Designing a minibinder against the DUF6451 domain-containing protein of Schistosoma margrebowiei

The target is the DUF6451 domain-containing protein from Schistosoma margrebowiei.

Target sequence: MENVESFTYLGSIIDEQGGSDADVKARIGKASTAFLQLKNIWNSKQLSTNIKVRIFNTNVKAVLLYRAETWRTTTTTIKKVQVFINSCLRKILNIHWPDTISNSLLWERTNQLPAEEEIRKRR

Starting binder sequence: MSREEAEIRARRRERAESELQKYTQDLINAARSSSSGGKPDYSEEEIERYLDRVERYAELFEAFQ

Predicted complex (target, then binder):
Amino acid sequence: MENVESFTYLGSIIDEQGGSDADVKARIGKASTAFLQLKNIWNSKQLSTNIKVRIFNTNVKAVLLYRAETWRTTTTTIKKVQVFINSCLRKILNIHWPDTISNSLLWERTNQLPAEEEIRKRR
Amino acid sequence: MSREEAEIRARRRERAESELQKYTQDLINAARSSSSGGKPDYSEEEIERYLDRVERYAELFEAFQ
């Protein structure tokens, strides 16, 4: 078991050209790792949902969407980005089957925009 | 944008990234202590101060891309 965990905010991502479907999928993997490193934050009973969402935005979503405005990828791949974000947000809200909510309600409760819109605004 | 402006923006971006890594690591370490069942090493006010710093540097980082 690894006792030492370190978080690299962007690290090698800064040096990547990115933009292809494969690069976006790799980005999802790095963001997933970052989300898992923060597991104790998501499970905290002392932190409000608002604080958890702010941490998610700055430490996971920023990794995921770093230079996303330069991506040249398909709608299908952007949908995969959205699915990842929604999964993280549901975990932050402690929403598990069978207690599901719609994506629109999820976004309202977490003050989020759809991923496609966020990427478009970066342009 | 001139070369000089681009160099200034890159330097500020690098500083912002360095600060983001520092404060994010502090958050991770504090959260591990909380999850292990003991009292947390941090207060919510302390977390908010770190987060305000993280958010400020993230904004600077985005501004200087």

The structures and binding effects described here are plausible, but all are computed and none has been measured.

Problem: The starting design is the first incumbent, and its model gives no trustworthy placement on the target, so nobody can say what its side chains touch. A candidate carries two mutations, Ala31Met in the binder's first helix and Glu55Asp in its second. One side chain grows; the other keeps its charge but shortens. Does either change help?

Solution: The pair is predicted to be deleterious, and the incumbent stays. The candidate has no reliable placement either, so the contacts cannot explain the result.

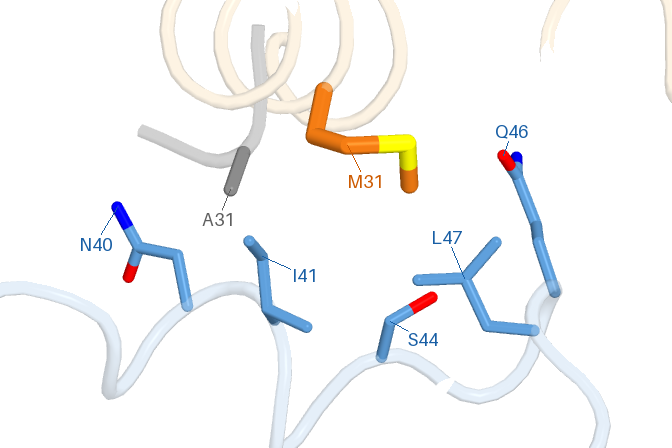
Close-up of the binder's Ala31Met, with the old side chain gray, the new one orange, and the target's Asn40, Ile41, Ser44, Gln46 and Leu47 blue. Only one of the repeated predictions is pictured each time, with dashes for its possible hydrogen bonds; the text counts only contacts that most of the models share.

Problem: Next come Thr24Leu in helix 1, with Glu48Leu and Leu51Ile in helix 2. The incumbent's contacts at these positions are still unknown. Two polar residues become greasy, and one greasy residue changes shape. What should we expect?

Solution: This candidate is expected to be a weaker binder than the incumbent, which remains in place. Again the model offers no dependable contacts. Losing a hydroxyl and a negative charge may matter, but three mutations came together and none can be singled out.

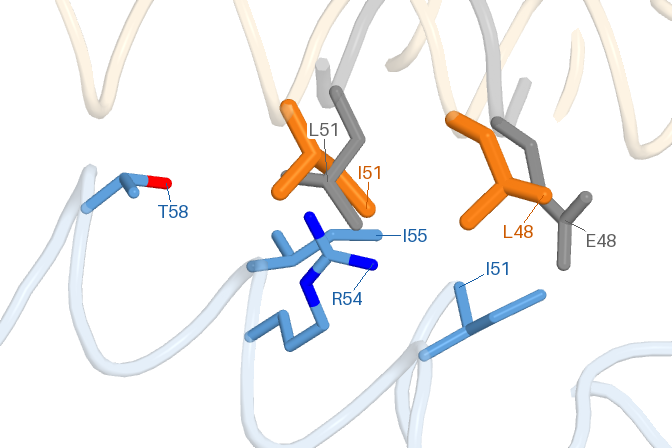
Close-up of the binder's Leu51Ile and Glu48Leu near the target's Ile51, Arg54, Ile55 and Thr58.

Problem: Three helix 2 mutations arrive together: Glu55Arg, Phe61Tyr and Glu62Met. The first reverses a charge, the second adds a hydroxyl to an aromatic ring, and the third swaps an acid for a flexible nonpolar chain. What the old residues touch is not known. Is this a better surface?

Solution: Not according to the computation, which expects weaker binding, so the incumbent is kept. With no settled placement before or after, the cause stays open.

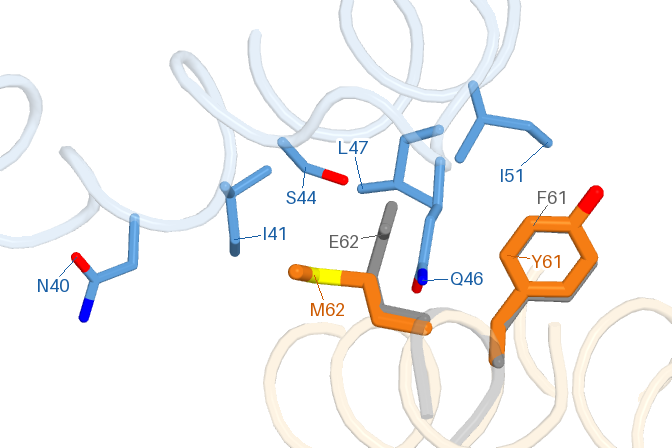
Close-up of the binder's Glu62Met and Phe61Tyr, the old binder laid onto the new pose, with the target's Asn40, Ile41, Ser44, Gln46, Leu47 and Ile51.

Problem: Now consider Leu20Ile in helix 1, with Glu44Gln and Val54Glu in helix 2. The old contacts remain unresolved. The largest chemical step is at 54, where a small nonpolar residue becomes an acid. Can the surface accept it?

Solution: The candidate is predicted to be deleterious, and nothing is carried forward. A charge at 54 is a possible culprit, but without a reliable placement that is only a guess.

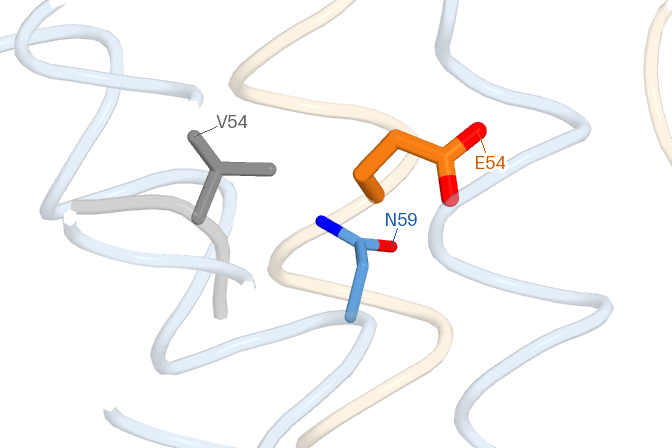
Close-up of the binder's Val54Glu, the old binder laid onto the new pose, with the target's Asn59.

Problem: Two helix 2 mutations come next, Leu51Met and Glu62Tyr, still on the starting design and still without known contacts for the old residues. One nonpolar chain replaces another, and an acid gives way to a large aromatic ring. What might they do?

Solution: The pair is predicted to be strongly beneficial, and both mutations are carried forward in a new incumbent. The binder now has a defined modelled placement. Met51 lies against the target's Ile51, Arg54 and Ile55, while Tyr62 rests on Ala62 and Tyr66. An aromatic ring probably suits Tyr66 better than an acid does, though the two mutations were not separated.

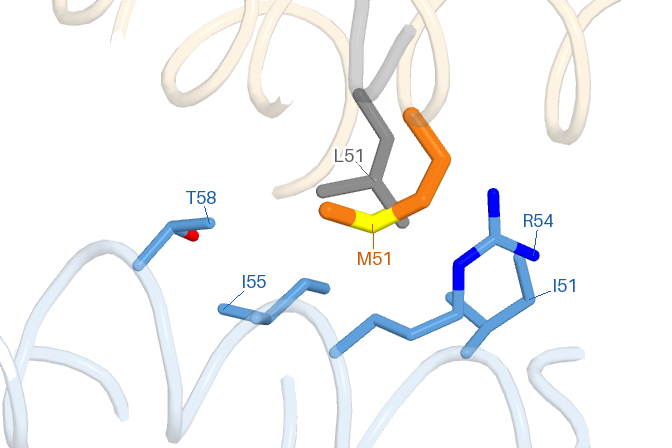
Close-up of the binder's Leu51Met near the target's Ile51, Arg54, Ile55 and Thr58.

Problem: In this incumbent, Ile28 of helix 1 packs against the target's Leu38 and Ile41. Glu44, in helix 2, has no steady contact. Gln65, the last residue, hydrogen-bonds to Tyr66 and packs on it. The candidate carries Ile28Val, Glu44Asn and Gln65Met. Do the three add up to a gain?

Solution: The sum is predicted to be neutral, so the incumbent holds. Val28 keeps Ile41 but loses Leu38, as a shorter side chain might. Asn44 gains a hydrogen bond to Gln46, and Met65 packs on Ile14 and Tyr66. Elsewhere, Arg13 gains contact with Ile14 while Tyr62 loses Tyr66. Gains and losses may roughly cancel.

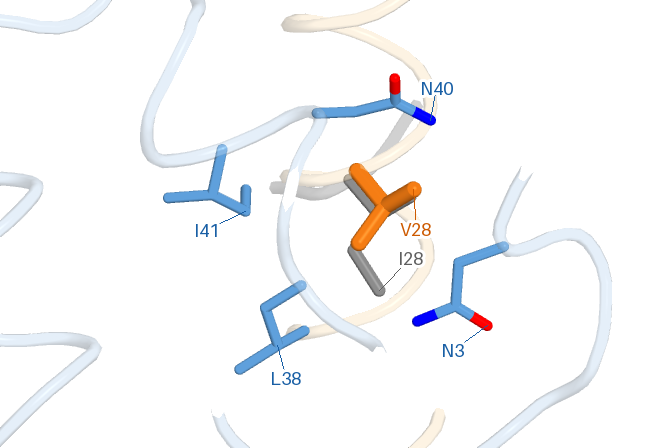
Close-up of the binder's Ile28Val near the target's Asn3, Leu38, Asn40 and Ile41.

Problem: Thr24 in helix 1 hydrogen-bonds to the target's Asn59, and Ala31, further along, nestles against Asn40, Ile41 and Leu47. Take Thr24Ser and Ala31Ser, plus Glu44Asn at a position without steady contact. These look like small changes. Are they small in effect?

Solution: Far from it: the candidate is expected to be a much weaker binder, and the incumbent stays. Ser24 has only marginal contact with Leu38 and Asn59, Ser31 keeps Ile41 alone, and Asn44 finds no steady partner. Contacts from Ile28, Arg32 and Ser34 to Ile41, Asn40 and Gln46 also disappear. A more polar residue at 31 may fit Ile41 and Leu47 less well, but the blame is shared.

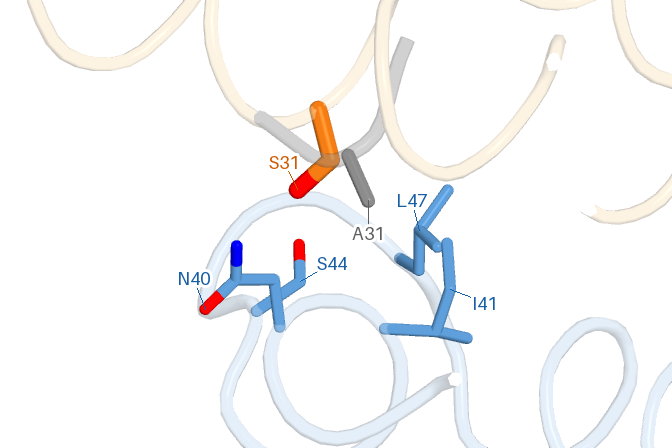
Close-up of the binder's Ala31Ser near the target's Asn40, Ile41, Ser44 and Leu47.

Problem: Ala31Ser appears again, now with Val54Thr and Gln65Met. Ala31 touches Asn40, Ile41 and Leu47; Val54 packs on Thr58; Gln65 both hydrogen-bonds to and packs on Tyr66. How does this company change things?

Solution: The computation again predicts a large loss, and no mutation is kept. Ser31 packs on Ile41, and its backbone hydrogen-bonds to Asn40. Thr54 makes only slight contact with Thr58 and Asn59, Met65 packs on Ile14 and Tyr66, and Glu55 gains packing on Thr58. Added polarity at 31 and 54 is a plausible cause, not an isolated one.

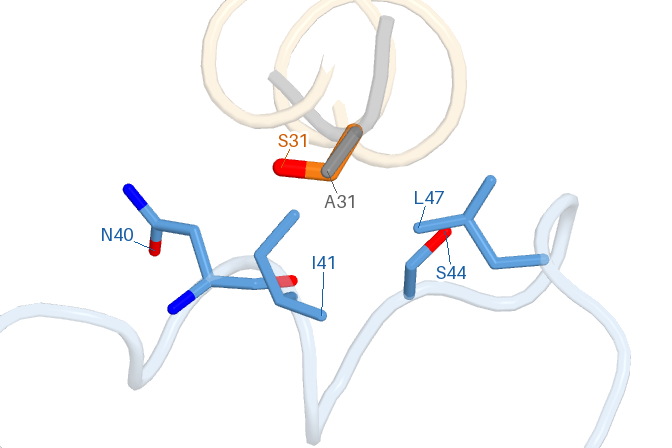
Close-up of the binder's Ala31Ser, in the candidate that also carries Val54Thr and Gln65Met, near the target's Asn40, Ile41, Ser44 and Leu47.

Problem: Met51 packs on the target's Ile51, Arg54 and Ile55. The next candidate carries Met51Thr, which shortens that chain, along with Glu44Asn and Gln65Met. Glu44 has no steady contact, and Gln65 holds Tyr66 by packing and a hydrogen bond. Is the shorter residue a sacrifice?

Solution: The trio is predicted to be beneficial, and all three mutations enter the new incumbent. Thr51 keeps Ile51 and Arg54 but gives up Ile55. Asn44 hydrogen-bonds to Gln46, and Met65 packs on Tyr66 without the old hydrogen bond. The new bond at 44 may help, yet the contacts do not fully explain the gain.

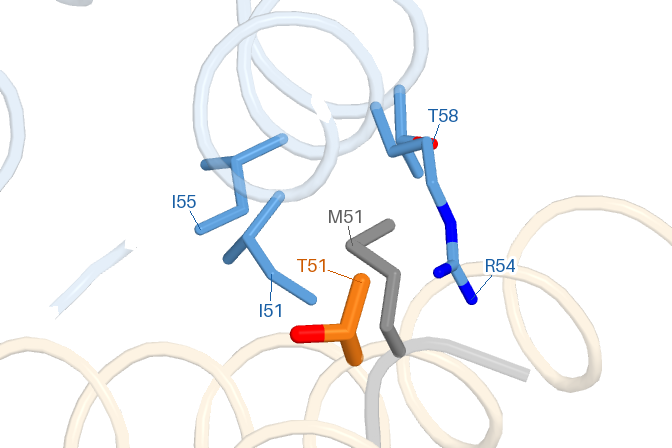
Close-up of the binder's Met51Thr near the target's Ile51, Arg54, Ile55 and Thr58.

Problem: On this incumbent, Thr24 hydrogen-bonds to Asn59, and Ala31 packs on Asn40 and Ile41. The candidate has just two mutations, Thr24Ser and Ala31Ser. What does the target make of them without other changes?

Solution: They are predicted to be strongly deleterious together, and the incumbent survives. Ser24 keeps its hydrogen bond and adds Phe7; Ser31 keeps Ile41, with a backbone hydrogen bond to Asn40. But the whole pose shifts. Glu17 gains Leu10 and Glu55 gains Thr58, while Ile28, Arg32 and Ser34 lose Ile41, Asn40 and Ser44. The loss of a methyl at 24 and the added polarity at 31 may both contribute.

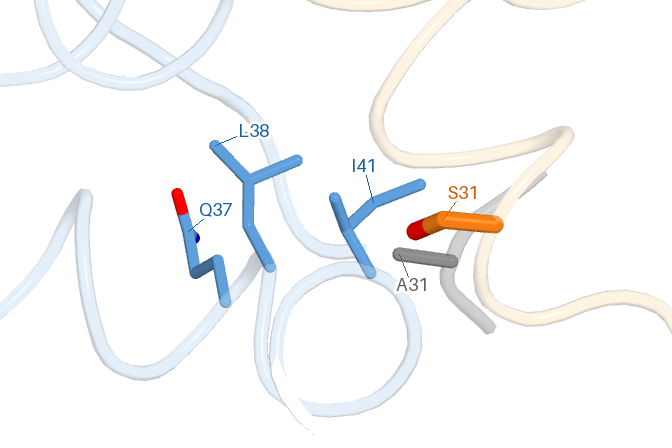
Close-up of the binder's Ala31Ser, the old binder laid onto the new pose, with the target's Gln37, Leu38 and Ile41.

Problem: Keep Thr24Ser, but pair it with Arg32Asn in the same helix. Thr24 hydrogen-bonds to Asn59, and Arg32 packs on Asn40. Could a shorter, uncharged residue at 32 do the job?

Solution: The candidate is expected to be a far weaker binder, so neither mutation is retained. Asn32 does make hydrogen bonds, to Asn40 and to the backbone of Gln37, but Ser24 trades Asn59 for packing on Phe7. The pose shifts: Gln25 and Ile28 reach Phe7, Ile28 leaves Ile41, Ala31 exchanges packing on Asn40 for a backbone hydrogen bond, and Ser34 loses Ser44. The new polar contacts apparently do not repay the lost packing.

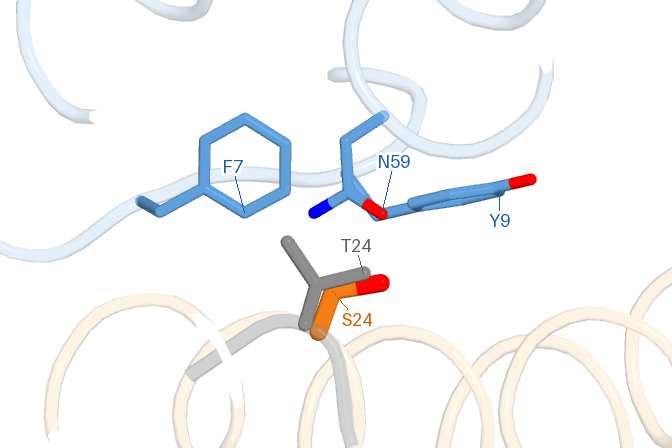
Close-up of the binder's Thr24Ser, the old binder laid onto the new pose, with the target's Phe7, Tyr9 and Asn59.

Problem: Three helix 1 mutations follow: Ser18Ala, Leu20His and Ala31Ser. Ser18 has no steady contact, Leu20 packs on the target's Tyr9, and Ala31 packs on Asn40 and Ile41. Which matters most?

Solution: We cannot tell, but the set is predicted to be severely deleterious, and the incumbent stands. The model no longer places the binder reliably. Replacing nonpolar Leu20 with polar histidine plausibly weakens the hold on Tyr9.

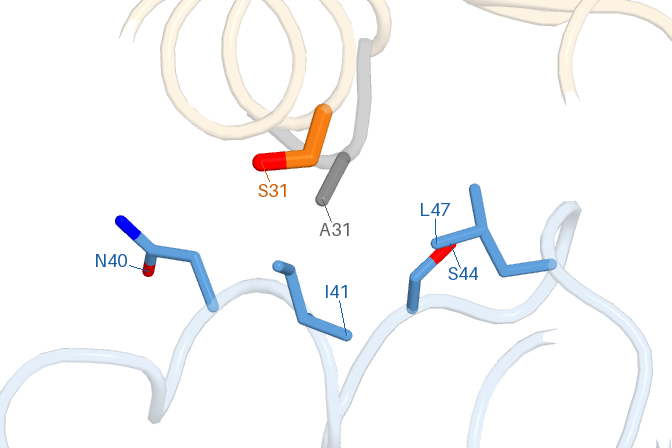
Close-up of the binder's Ala31Ser, the variant laid onto the incumbent's pose, with the target's Asn40, Ile41, Ser44 and Leu47.

Problem: If serine is too polar at 31, what of something greasier? This candidate carries Ala31Leu with Gln21Arg and Phe61Tyr. Ala31 packs on Asn40 and Ile41, Gln21 only grazes Phe7 and Thr8, and Phe61 packs on Tyr9 and Leu10.

Solution: Binding is predicted to fall sharply, and the incumbent is unchanged. Here too the reliable placement is gone, so no new contacts can be read. Leucine may simply be too large where alanine fits, though the other two mutations could share the fault.

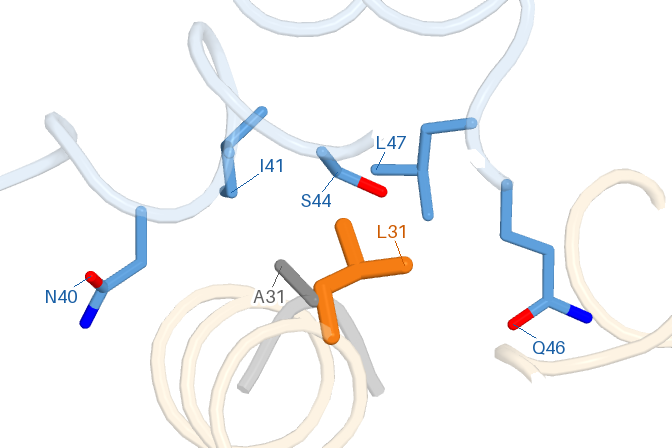
Close-up of the binder's Ala31Leu, the variant laid onto the incumbent's pose, with the target's Asn40, Ile41, Ser44, Gln46 and Leu47.

Problem: Thr24 hydrogen-bonds to Asn59, and one helical turn on, Ile28 packs on Leu38 and Ile41. Both lose a little bulk in Thr24Ser and Ile28Val. Is there slack to spare?

Solution: Apparently not in combination: the pair is predicted to be strongly deleterious, and the incumbent remains. Ser24 keeps Asn59 and adds Phe7, while Val28 touches Phe7 and Leu38 but not Ile41. In the shifted pose, Gln25 reaches Ser6 and the backbone of Phe7, and Arg32 forms a salt bridge with Glu5. Packing on Asn40 by Ala31 and Arg32 is lost, as is the bond from Ser34 to Ser44. Less nonpolar bulk may loosen the original fit.

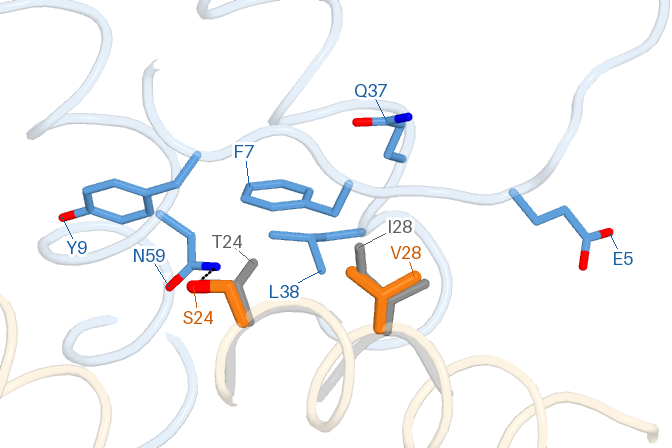
Close-up of the binder's Ile28Val and Thr24Ser, the old binder laid onto the new pose, with the target's Glu5, Phe7, Tyr9, Gln37, Leu38 and Asn59.

Problem: Thr24Ser now meets Val54Thr. Thr24 hydrogen-bonds to Asn59, and Val54, in helix 2, packs on Thr58. Both new residues could keep those partners. Would that be enough?

Solution: Both do keep them, and Ser24 adds Phe7, yet the candidate is expected to bind far more weakly and is set aside. The pose shifts: Glu48 gains Ile51 and Phe61 gains Tyr66, but Ile28, Ala31 and Arg32 lose their packing on Ile41 and Asn40. That lost packing is the likelier reason.

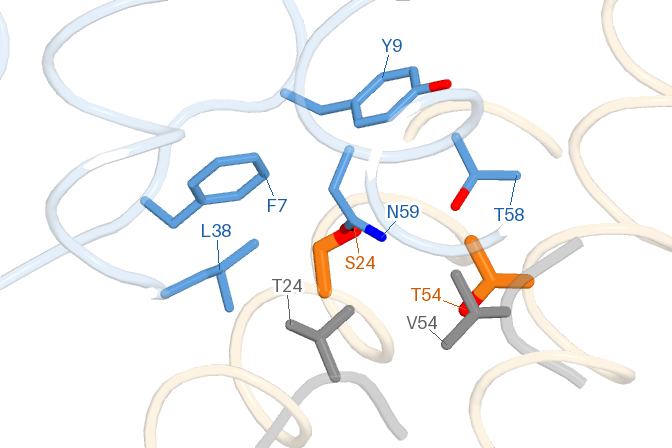
Close-up of the binder's Thr24Ser and Val54Thr near the target's Phe7, Tyr9, Leu38, Thr58 and Asn59.

Problem: Last, Thr24Ser and Ala31Ser return with Arg49Tyr in helix 2. Thr24 bonds to Asn59, Ala31 packs on Asn40 and Ile41, and Arg49 has no steady contact. Can an aromatic ring at 49 find a use?

Solution: It finds no steady contact, and the candidate is predicted to be much worse than the incumbent. Ser24 holds Asn59 and adds Phe7; Ser31 keeps Ile41 and a backbone hydrogen bond to Asn40. As the pose shifts, Gln25 reaches Ser6 and the backbone of Phe7, and Ile28 swaps Ile41 for Phe7. Arg32 and Ser34 lose Asn40 and Ser44. The lost packing is again a plausible reason.

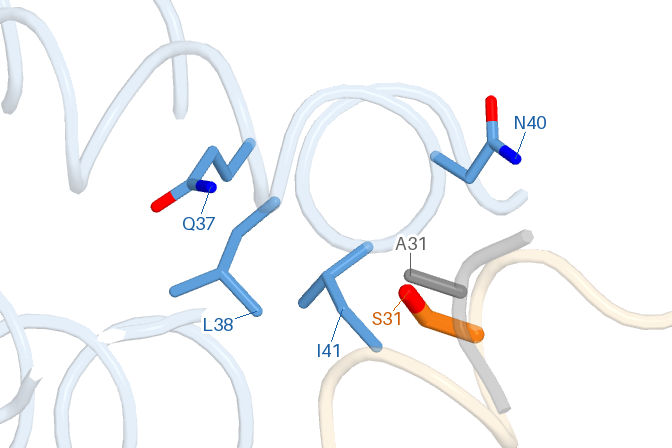
Close-up of the binder's Ala31Ser, the old binder laid onto the new pose, with the target's Gln37, Leu38, Asn40 and Ile41.

The incumbent with Asn44, Thr51, Tyr62 and Met65 is therefore the overall best, and is predicted to be a far stronger binder than the starting design.

Final binder sequence: MSREEAEIRARRRERAESELQKYTQDLINAARSSSSGGKPDYSNEEIERYTDRVERYAELFYAFM

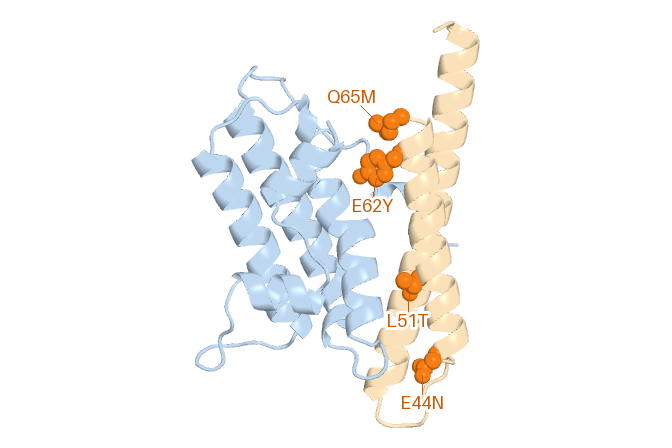
The whole final complex, with the target pale blue, the binder pale orange, and the side chains that differ from the start shown as orange spheres.

What does this target want from a binder? On helix 1, the predictions favor nonpolar Leu20 against Tyr9, Leu27 against Ile55, and Ile28 against Leu38 and Ile41. They favor threonine at 24, bonded to Asn59, and small, nonpolar alanine at 31; serine, methionine and leucine there all came in losing sets. Arg32 packs on Asn40, and Ser34 reaches Ser44 and Gln46.

On helix 2, Asn44 offers Gln46 a hydrogen bond, and Ile47 packs on Gln46, Leu47 and Ile51. Acids at 48 and 55 form salt bridges with Arg54, so a nonpolar or positive replacement there looks risky. Position 51 accepts threonine, Val54 covers Thr58, Phe61 meets Tyr9 and Leu10, and Tyr62 and Met65 gather around Tyr66.

The predictions advise against adding polarity at 20, 31 or 54, adding bulk at 31, or trimming Thr24. These cautions stay provisional, because every one of those mutations was tried only in company.